Interviewer: How does a nanobody grip a surface where tyrosines and prolines sit among charged side chains? That is the problem posed by this site on bacterial small ribosomal subunit protein bS16.

The target is: MVKIRLTRVGAKNKPAYRIVAMDSREPRDGKHLEILGFYDPKTDPATIQLKEERILYWLSQGAQPTDTVLSILKRYGVWDKFLAMKKSAKSSA

The starting nanobody is: QVKLQQSGGGLVQPGGSLRLSCAASESIDSGDFAGWYRQAPGNQRELVATIAGRDGTVYADSVKGRFTISRDNAKNTVYLQMNNLEPGDTAVYYCNLLKIYRSGGGYNYWGQGTQVTVSS

This is the structural model for those sequences.
């Protein structure tokens, strides 16, 4: 099963994060399949990058976001786009 | 366990202003996400505004230019300044804190809700 997870990078007291697709059997710091985004709260303004089309691709393939990633996707409108894509796919079926 | 205590709601005339506050019982770290949601009767809870870090803000289209989210981490408090209020802004407003833990996991905490009513 593929999960979409938030992983911490950088020094212990200098948090930054990647959003990654990875196999659920991998440890948290194991190999990832694809980097889907980046979040650095230390920059001004804070840096947040979401590779929206790649996130939507993995979601369409059945990848499961963790609760944390789901919250982030909802805040930035990516989850609503995914739900709209699902409705369009069902309508054309 | 983080507790979020909300204040600042109430009844206001159209065109008026309110400031909502949400005090956290624990420190808000730079890696946390704060936000405000609202729910009108018969509707789903909807995002109003979110802030990541100091200045990474996102607003619902319906409130852009009228509402401002901010945070003061020294006071562990998140604010929503609401200007030029309209009857369609009537709802219960909930503050939210997504705490990001060292593991990369997180947890959403919710305030108790604050009623905002905009009527003539």
């Amino acid at each position: 099963m593929v999960k979409i997870r938030l992983t911490r990078v950088g020094a212990k007291n200098k948090p930054a994060y990647r959003i990654v697709a990875m196999d659920s059997r991998e440890p948290r710091d194991g190999k990832h399949l694809e980097i889907l985004g980046f979040y650095d709260p230390k920059t001004d303004p804070a840096t947040i990058q979401l590779k929206e089309e790649r996130i939507l691709y993995w979601l369409s393939q059945g990848a499961q976001p963790t609760d944390t990633v789901l919250s982030i996707l909802k805040r930035y409108g990516v989850w609503d786009k995914f739900l709209a894509m699902k409705k369009s796919a069902k309508s054309s079926a | 366990q983080v507790k979020l205590q909300q204040s600042g709601g109430g009844l206001v005339q159209p065109g008026g202003s309110l400031r909502l506050s949400c005090a956290a019982s624990e420190s808000i770290d730079s890696g946390d996400f704060a936000g405000w949601y609202r729910q009108a009767p018969g509707n789903q809870r909807e995002l109003v505004a979110t802030i990541a870090g100091r200045d990474g803000t996102v607003y619902a289209d319906s409130v852009k230019g009228r509402f401002t989210i901010s945070r003061d981490n020294a006071k562990n408090t998140v604010y929503l300044q609401m200007n030029n209020l309209e009857p369609g802004d009537t709802a219960v407003y909930y503050c939210n804190l997504l705490k990001i833990y060292r593991s990369g996991g997180g947890y959403n905490y919710w305030g108790q809700g604050t009623q905002v009513t905009v009527s003539s």

Designer: Every structure and outcome here is a computational prediction, with no assay behind it. Numbering runs sequentially along each chain, following no antibody scheme.

Interviewer: In the first round, do the binder substitutions G35→N, L98→I and R102→Y compromise recognition?

Designer: Yes, predicted recognition suffers. In CDR3, L98 rests against target T68 and R75, and R102 grazes target R8 and K12. G35 in CDR1 just reaches R75. The variant has no reliable pose, so the cause is unclear.

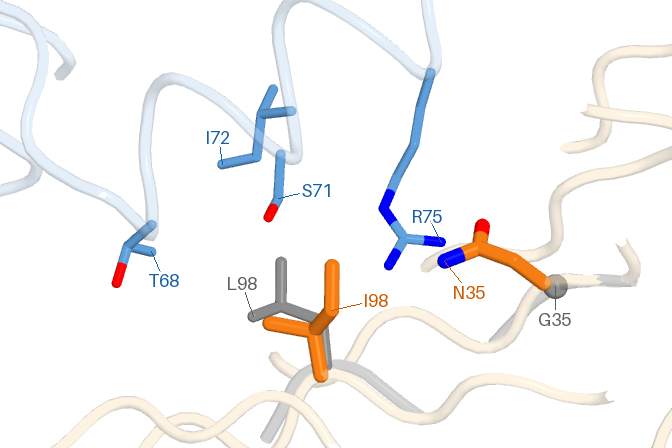
L98→I and G35→N overlaid on the earlier pose near target T68, S71, I72 and R75, with old side chains gray, new ones orange and target residues blue. Dashes in these pictures mark polar contacts in a single prediction; a bond that most other predictions lack is treated as absent in the text.

Interviewer: Should G31→M, R102→L and S103→N be avoided?

Designer: As a set, yes: predicted binding drops sharply. G31 skims target Y39 and P41, while S103 makes a backbone hydrogen bond to target R28. Larger residues might disturb that fit, but their placement is uncertain.

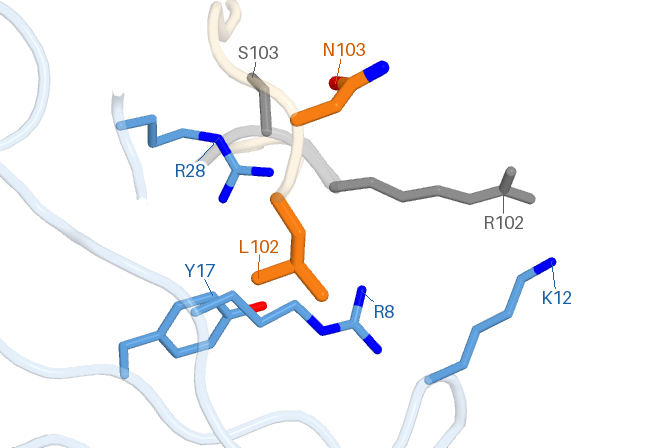
R102→L and S103→N overlaid near target R8, K12, Y17 and R28.

Interviewer: Up, down or flat: binding after G53→V and N108→I?

Designer: Far down, by prediction. G53 in CDR2 bonds through its backbone to target Y39, and N108 in CDR3 hydrogen-bonds to target S71 and R75. Isoleucine's side chain cannot make such bonds, which may contribute.

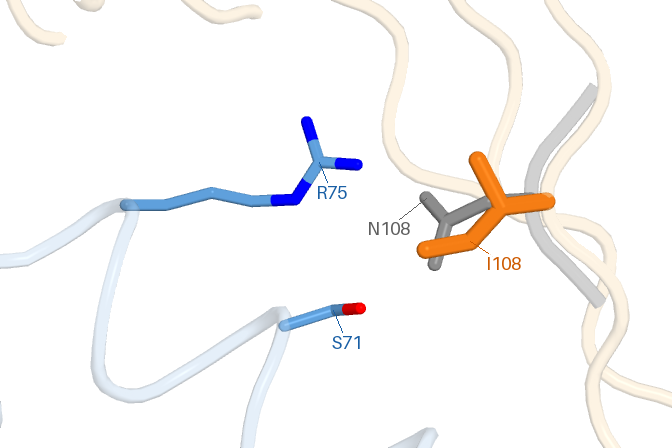
N108→I overlaid near target S71 and R75.

Interviewer: Would F33→L with G53→T hurt how this binder sticks?

Designer: Yes, it's predicted to hurt. F33 in CDR1 nestles among target Y39, I72, R75 and Y76. Leucine may fill that space poorly, or a branched residue may not suit position 53.

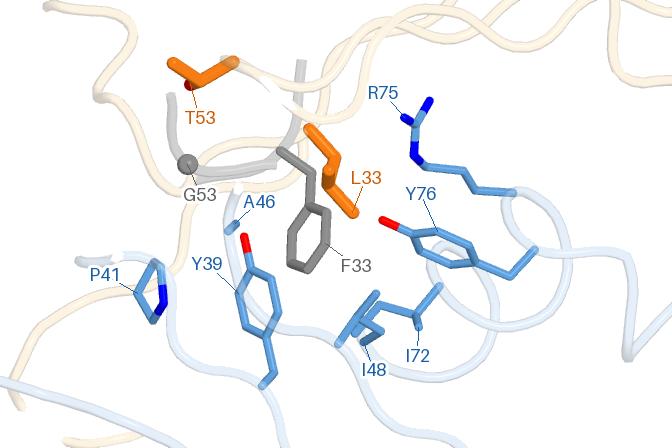
F33→L and G53→T near target Y39, I72, R75 and Y76.

Interviewer: G31→L with N96→S: good idea or bad?

Designer: Bad; modelled binding drops. N96 in CDR3 hydrogen-bonds to target R75, and serine may fall short. Leucine also adds bulk near target Y39 and P41, so either could be responsible.

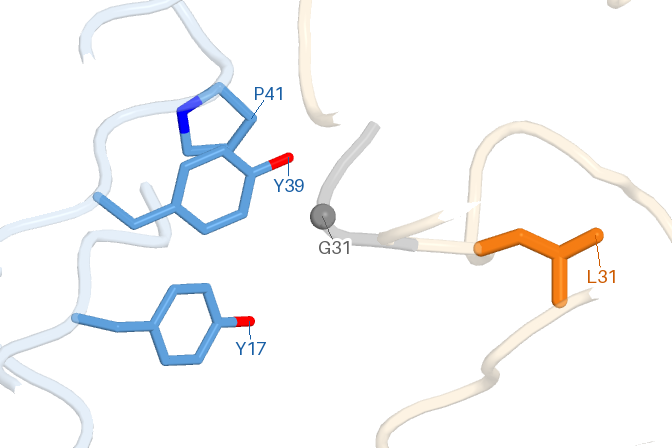
G31→L overlaid near target Y17, Y39 and P41.

Interviewer: Do G56→D, S103→R and N108→D compromise recognition?

Designer: Yes, severely in the prediction. G56 in CDR2 lies at the fringe of target A46 and Y76. Arginine at 103 could repel target R28, but no dependable pose shows what any of the new charges does.

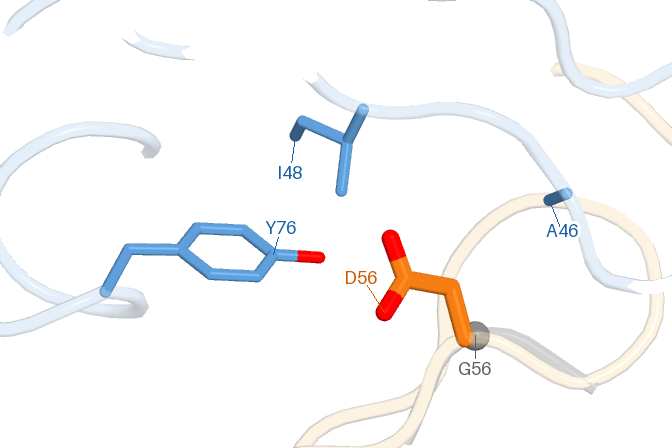
G56→D overlaid near target A46, I48 and Y76.

Interviewer: Should A34→W, T50→E and I100→M be avoided?

Designer: Together, yes; computed binding falls. A34 brushes target R75, T50 hydrogen-bonds to it, and I100 leans on target L6 and Y17. Glutamate could in principle pair with arginine, but tryptophan's bulk may disrupt the area.

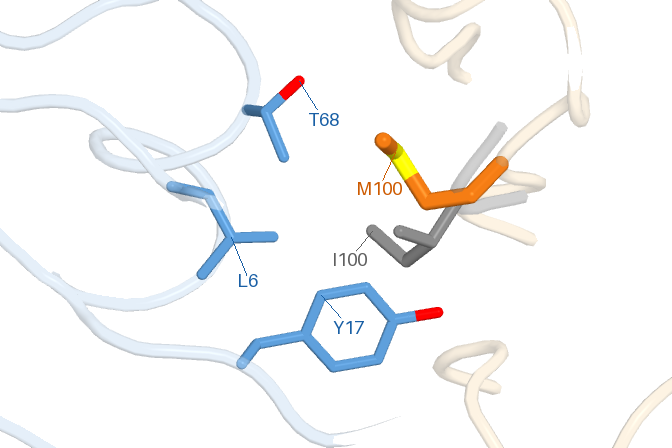
I100→M overlaid near target L6, Y17 and T68.

Interviewer: Up, down or flat after G104→F?

Designer: Predicted binding goes steeply down. This CDR3 glycine hardly meets target L6 and T68, so lost contacts don't explain it. Perhaps the loop needs glycine's flexibility or lacks room for a ring.

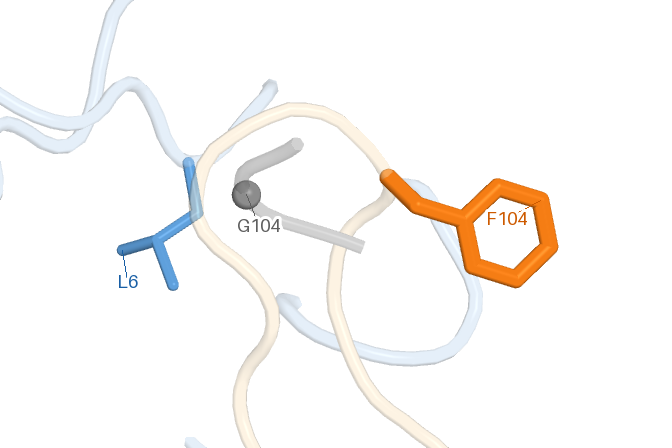
G104→F overlaid near target L6.

Interviewer: Would S30→L hurt binding?

Designer: No, it's predicted to help greatly. S30 in CDR1 offers a backbone hydrogen bond to target Y39. Leucine instead settles against target P41 and K42, while binder G31 takes over the backbone bond. Covering proline's ring and lysine's hydrocarbon stem plausibly outweighs the loss of binder R54's salt bridge to target D44. This variant replaces the start as the current lead.

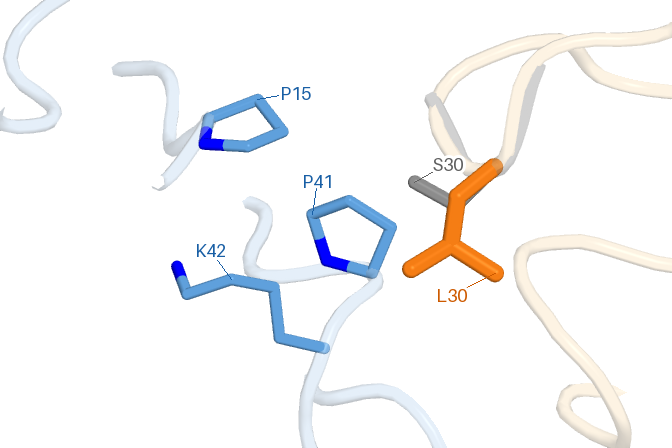
S30→L near target P15, P41 and K42.

Interviewer: R54→D: good idea or bad?

Designer: Bad; predicted binding plunges. In the current lead this CDR2 arginine has no stable target partner, so contacts don't explain the loss. Repulsion from target D44 is one possibility.

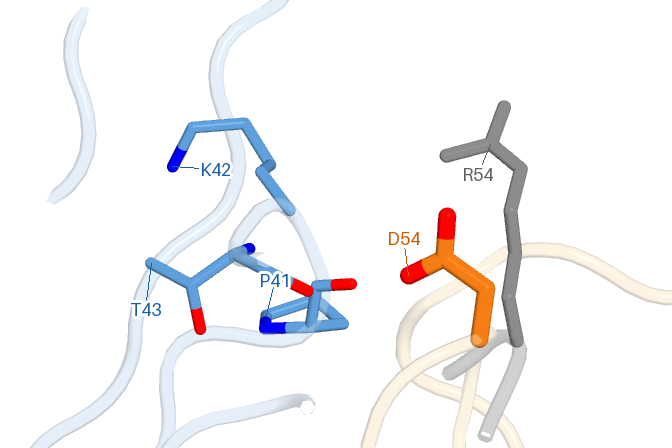
R54→D overlaid near target P41, K42 and T43.

Interviewer: Does S103→I compromise recognition?

Designer: Yes, modelled recognition is much poorer. S103 now only grazes target L6 and R28, yet isoleucine leaves no trustworthy pose. Since the asparagine and arginine variants also lose, this loop may need a small residue here.

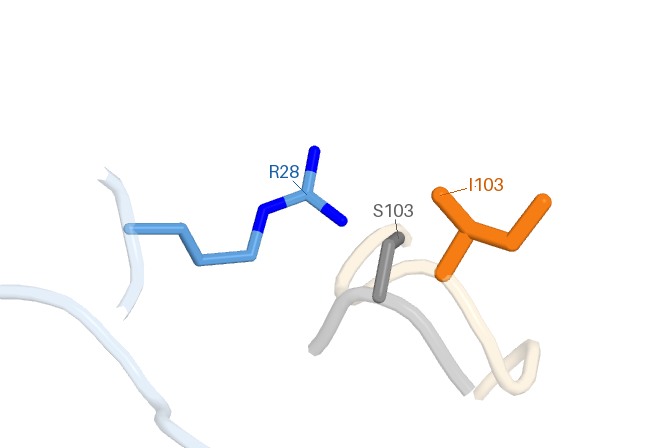
S103→I near target R28.

Interviewer: Should A52→F with I100→V be avoided?

Designer: Yes, expected binding drops heavily. In CDR2, phenylalanine extends alanine's contact with target Y39 to A46, I48 and Y76, while valine keeps target Y17 but loses L6. Binder F33 also loses target Y76, and binder L98 and N108 lose target R75. The new ring may displace its neighbours, though valine could share the blame.

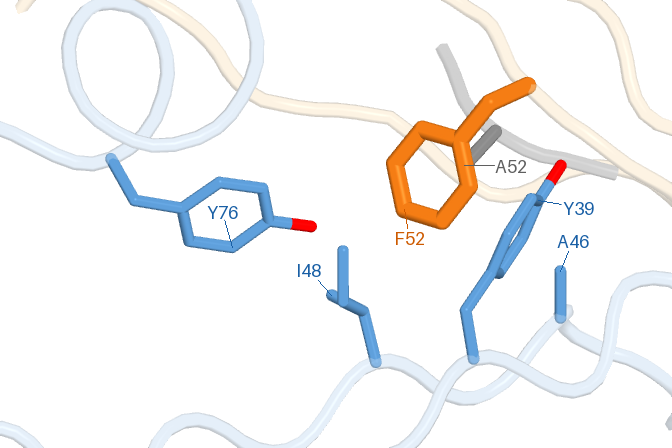
A52→F near target Y39, A46, I48 and Y76.

Interviewer: Up, down or flat after D32→I, G35→D and G105→Q?

Designer: Far down, as computed. The original residues only skim target Y39, R75 and T68, respectively. Replacing glycines could strain the binder, but with no credible pose that remains a guess.

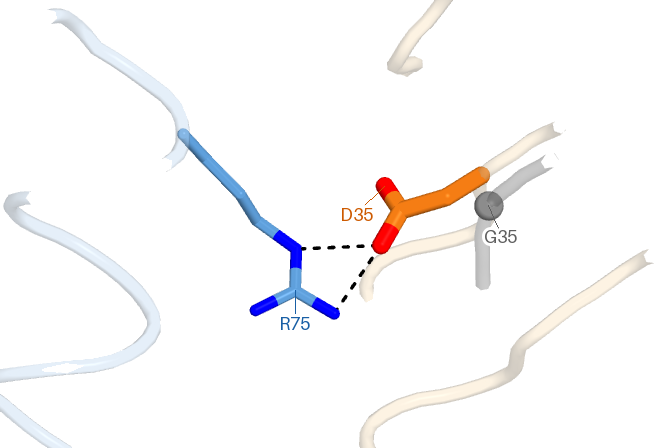
G35→D near target R75.

Interviewer: Would G31→S with N108→D hurt?

Designer: No, it's predicted to help. S31 keeps the backbone bond to target Y39 and adds packing and a hydrogen bond with target Y17. Serine may fit where methionine and leucine are too large. D108 retains the bond to target S71 and turns the R75 hydrogen bond into a salt bridge, while binder L98 gains contact with S71. Neither substitution is isolated, and N108→D also appears in a losing set. Both join the current lead.

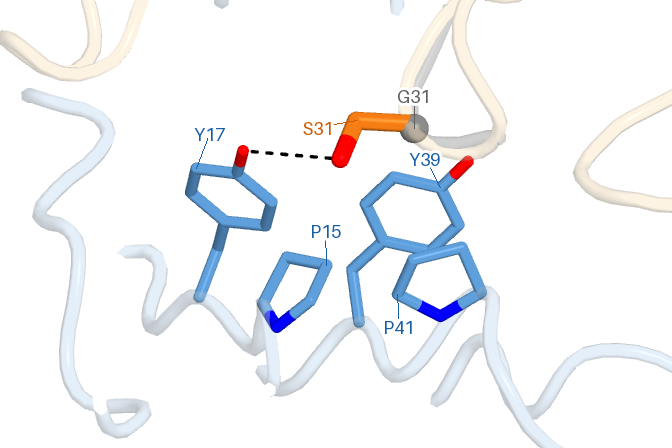
G31→S near target P15, Y17, Y39 and P41.

Interviewer: D55→T, G56→R and V58→K: good idea or bad?

Designer: Good; predicted affinity rises. In CDR2, D55 puts a negative charge beside target D44, whereas threonine hydrogen-bonds to it. R56 lies along target P45, A46 and I48 and bonds to the A46 backbone, where glycine makes scant contact. K58, like valine, rests on target Y76. Less repulsion and broader packing could both contribute, and all three are carried forward.

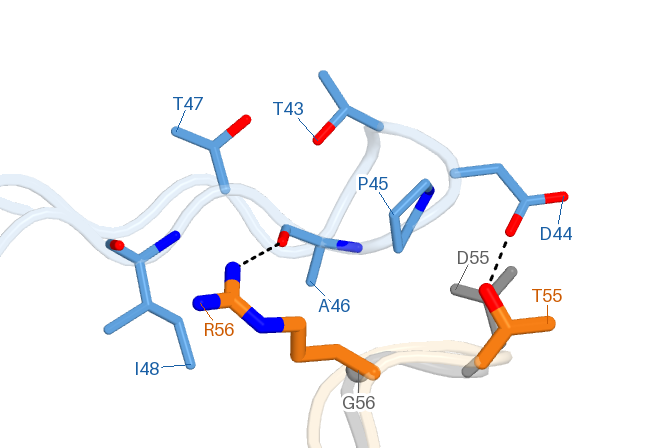
G56→R and D55→T near target D44, P45, A46 and I48.

Interviewer: Does G35→D alone compromise recognition?

Designer: Yes, predicted recognition falls sharply. Aspartate turns a glancing contact with target R75 into packing and a salt bridge, but binder T50 loses its hydrogen bond to that arginine. Given that the asparagine variant also loses, a side chain here may intrude on R75's existing partners.

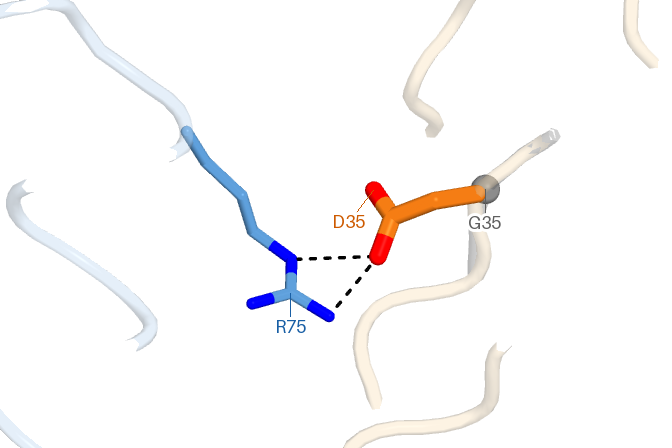
G35→D beside target R75.

Interviewer: Which design comes out best overall?

Designer: The one carrying S30→L, G31→S, D55→T, G56→R, V58→K and N108→D. It is predicted to bind far better than the start, with a confidently modelled interface.

Its sequence is: QVKLQQSGGGLVQPGGSLRLSCAASESIDLSDFAGWYRQAPGNQRELVATIAGRTRTKYADSVKGRFTISRDNAKNTVYLQMNNLEPGDTAVYYCNLLKIYRSGGGYDYWGQGTQVTVSS

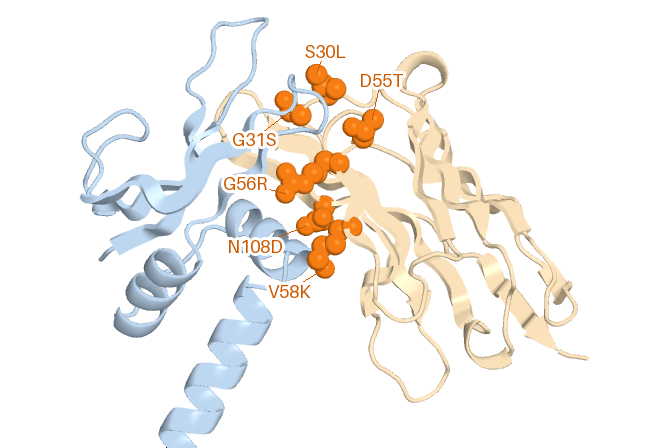
The final complex, with the target pale blue, the binder pale orange and side chains changed from the start as orange spheres.

Interviewer: What does this target want from a binder?

Designer: The predictions favor surrounding target R75 with packing from binder F33 and framework L47, hydrogen bonds from T50 and N96, and a carboxylate at 108. Leucine at 30, against target P41 and K42, is the clearest single gain. Small, polar S31 and hydrophobic I100 engage target Y17. In CDR2, they favor the combination of a neutral hydrogen-bonding residue at 55 and long, basic side chains at 56 and 58.

They disfavor aspartate at binder positions 35 and 54, and bulky hydrophobic residues at 103 and 104. A lightly contacting position is not necessarily free to change, and a new contact may cost more than it adds if it displaces established ones.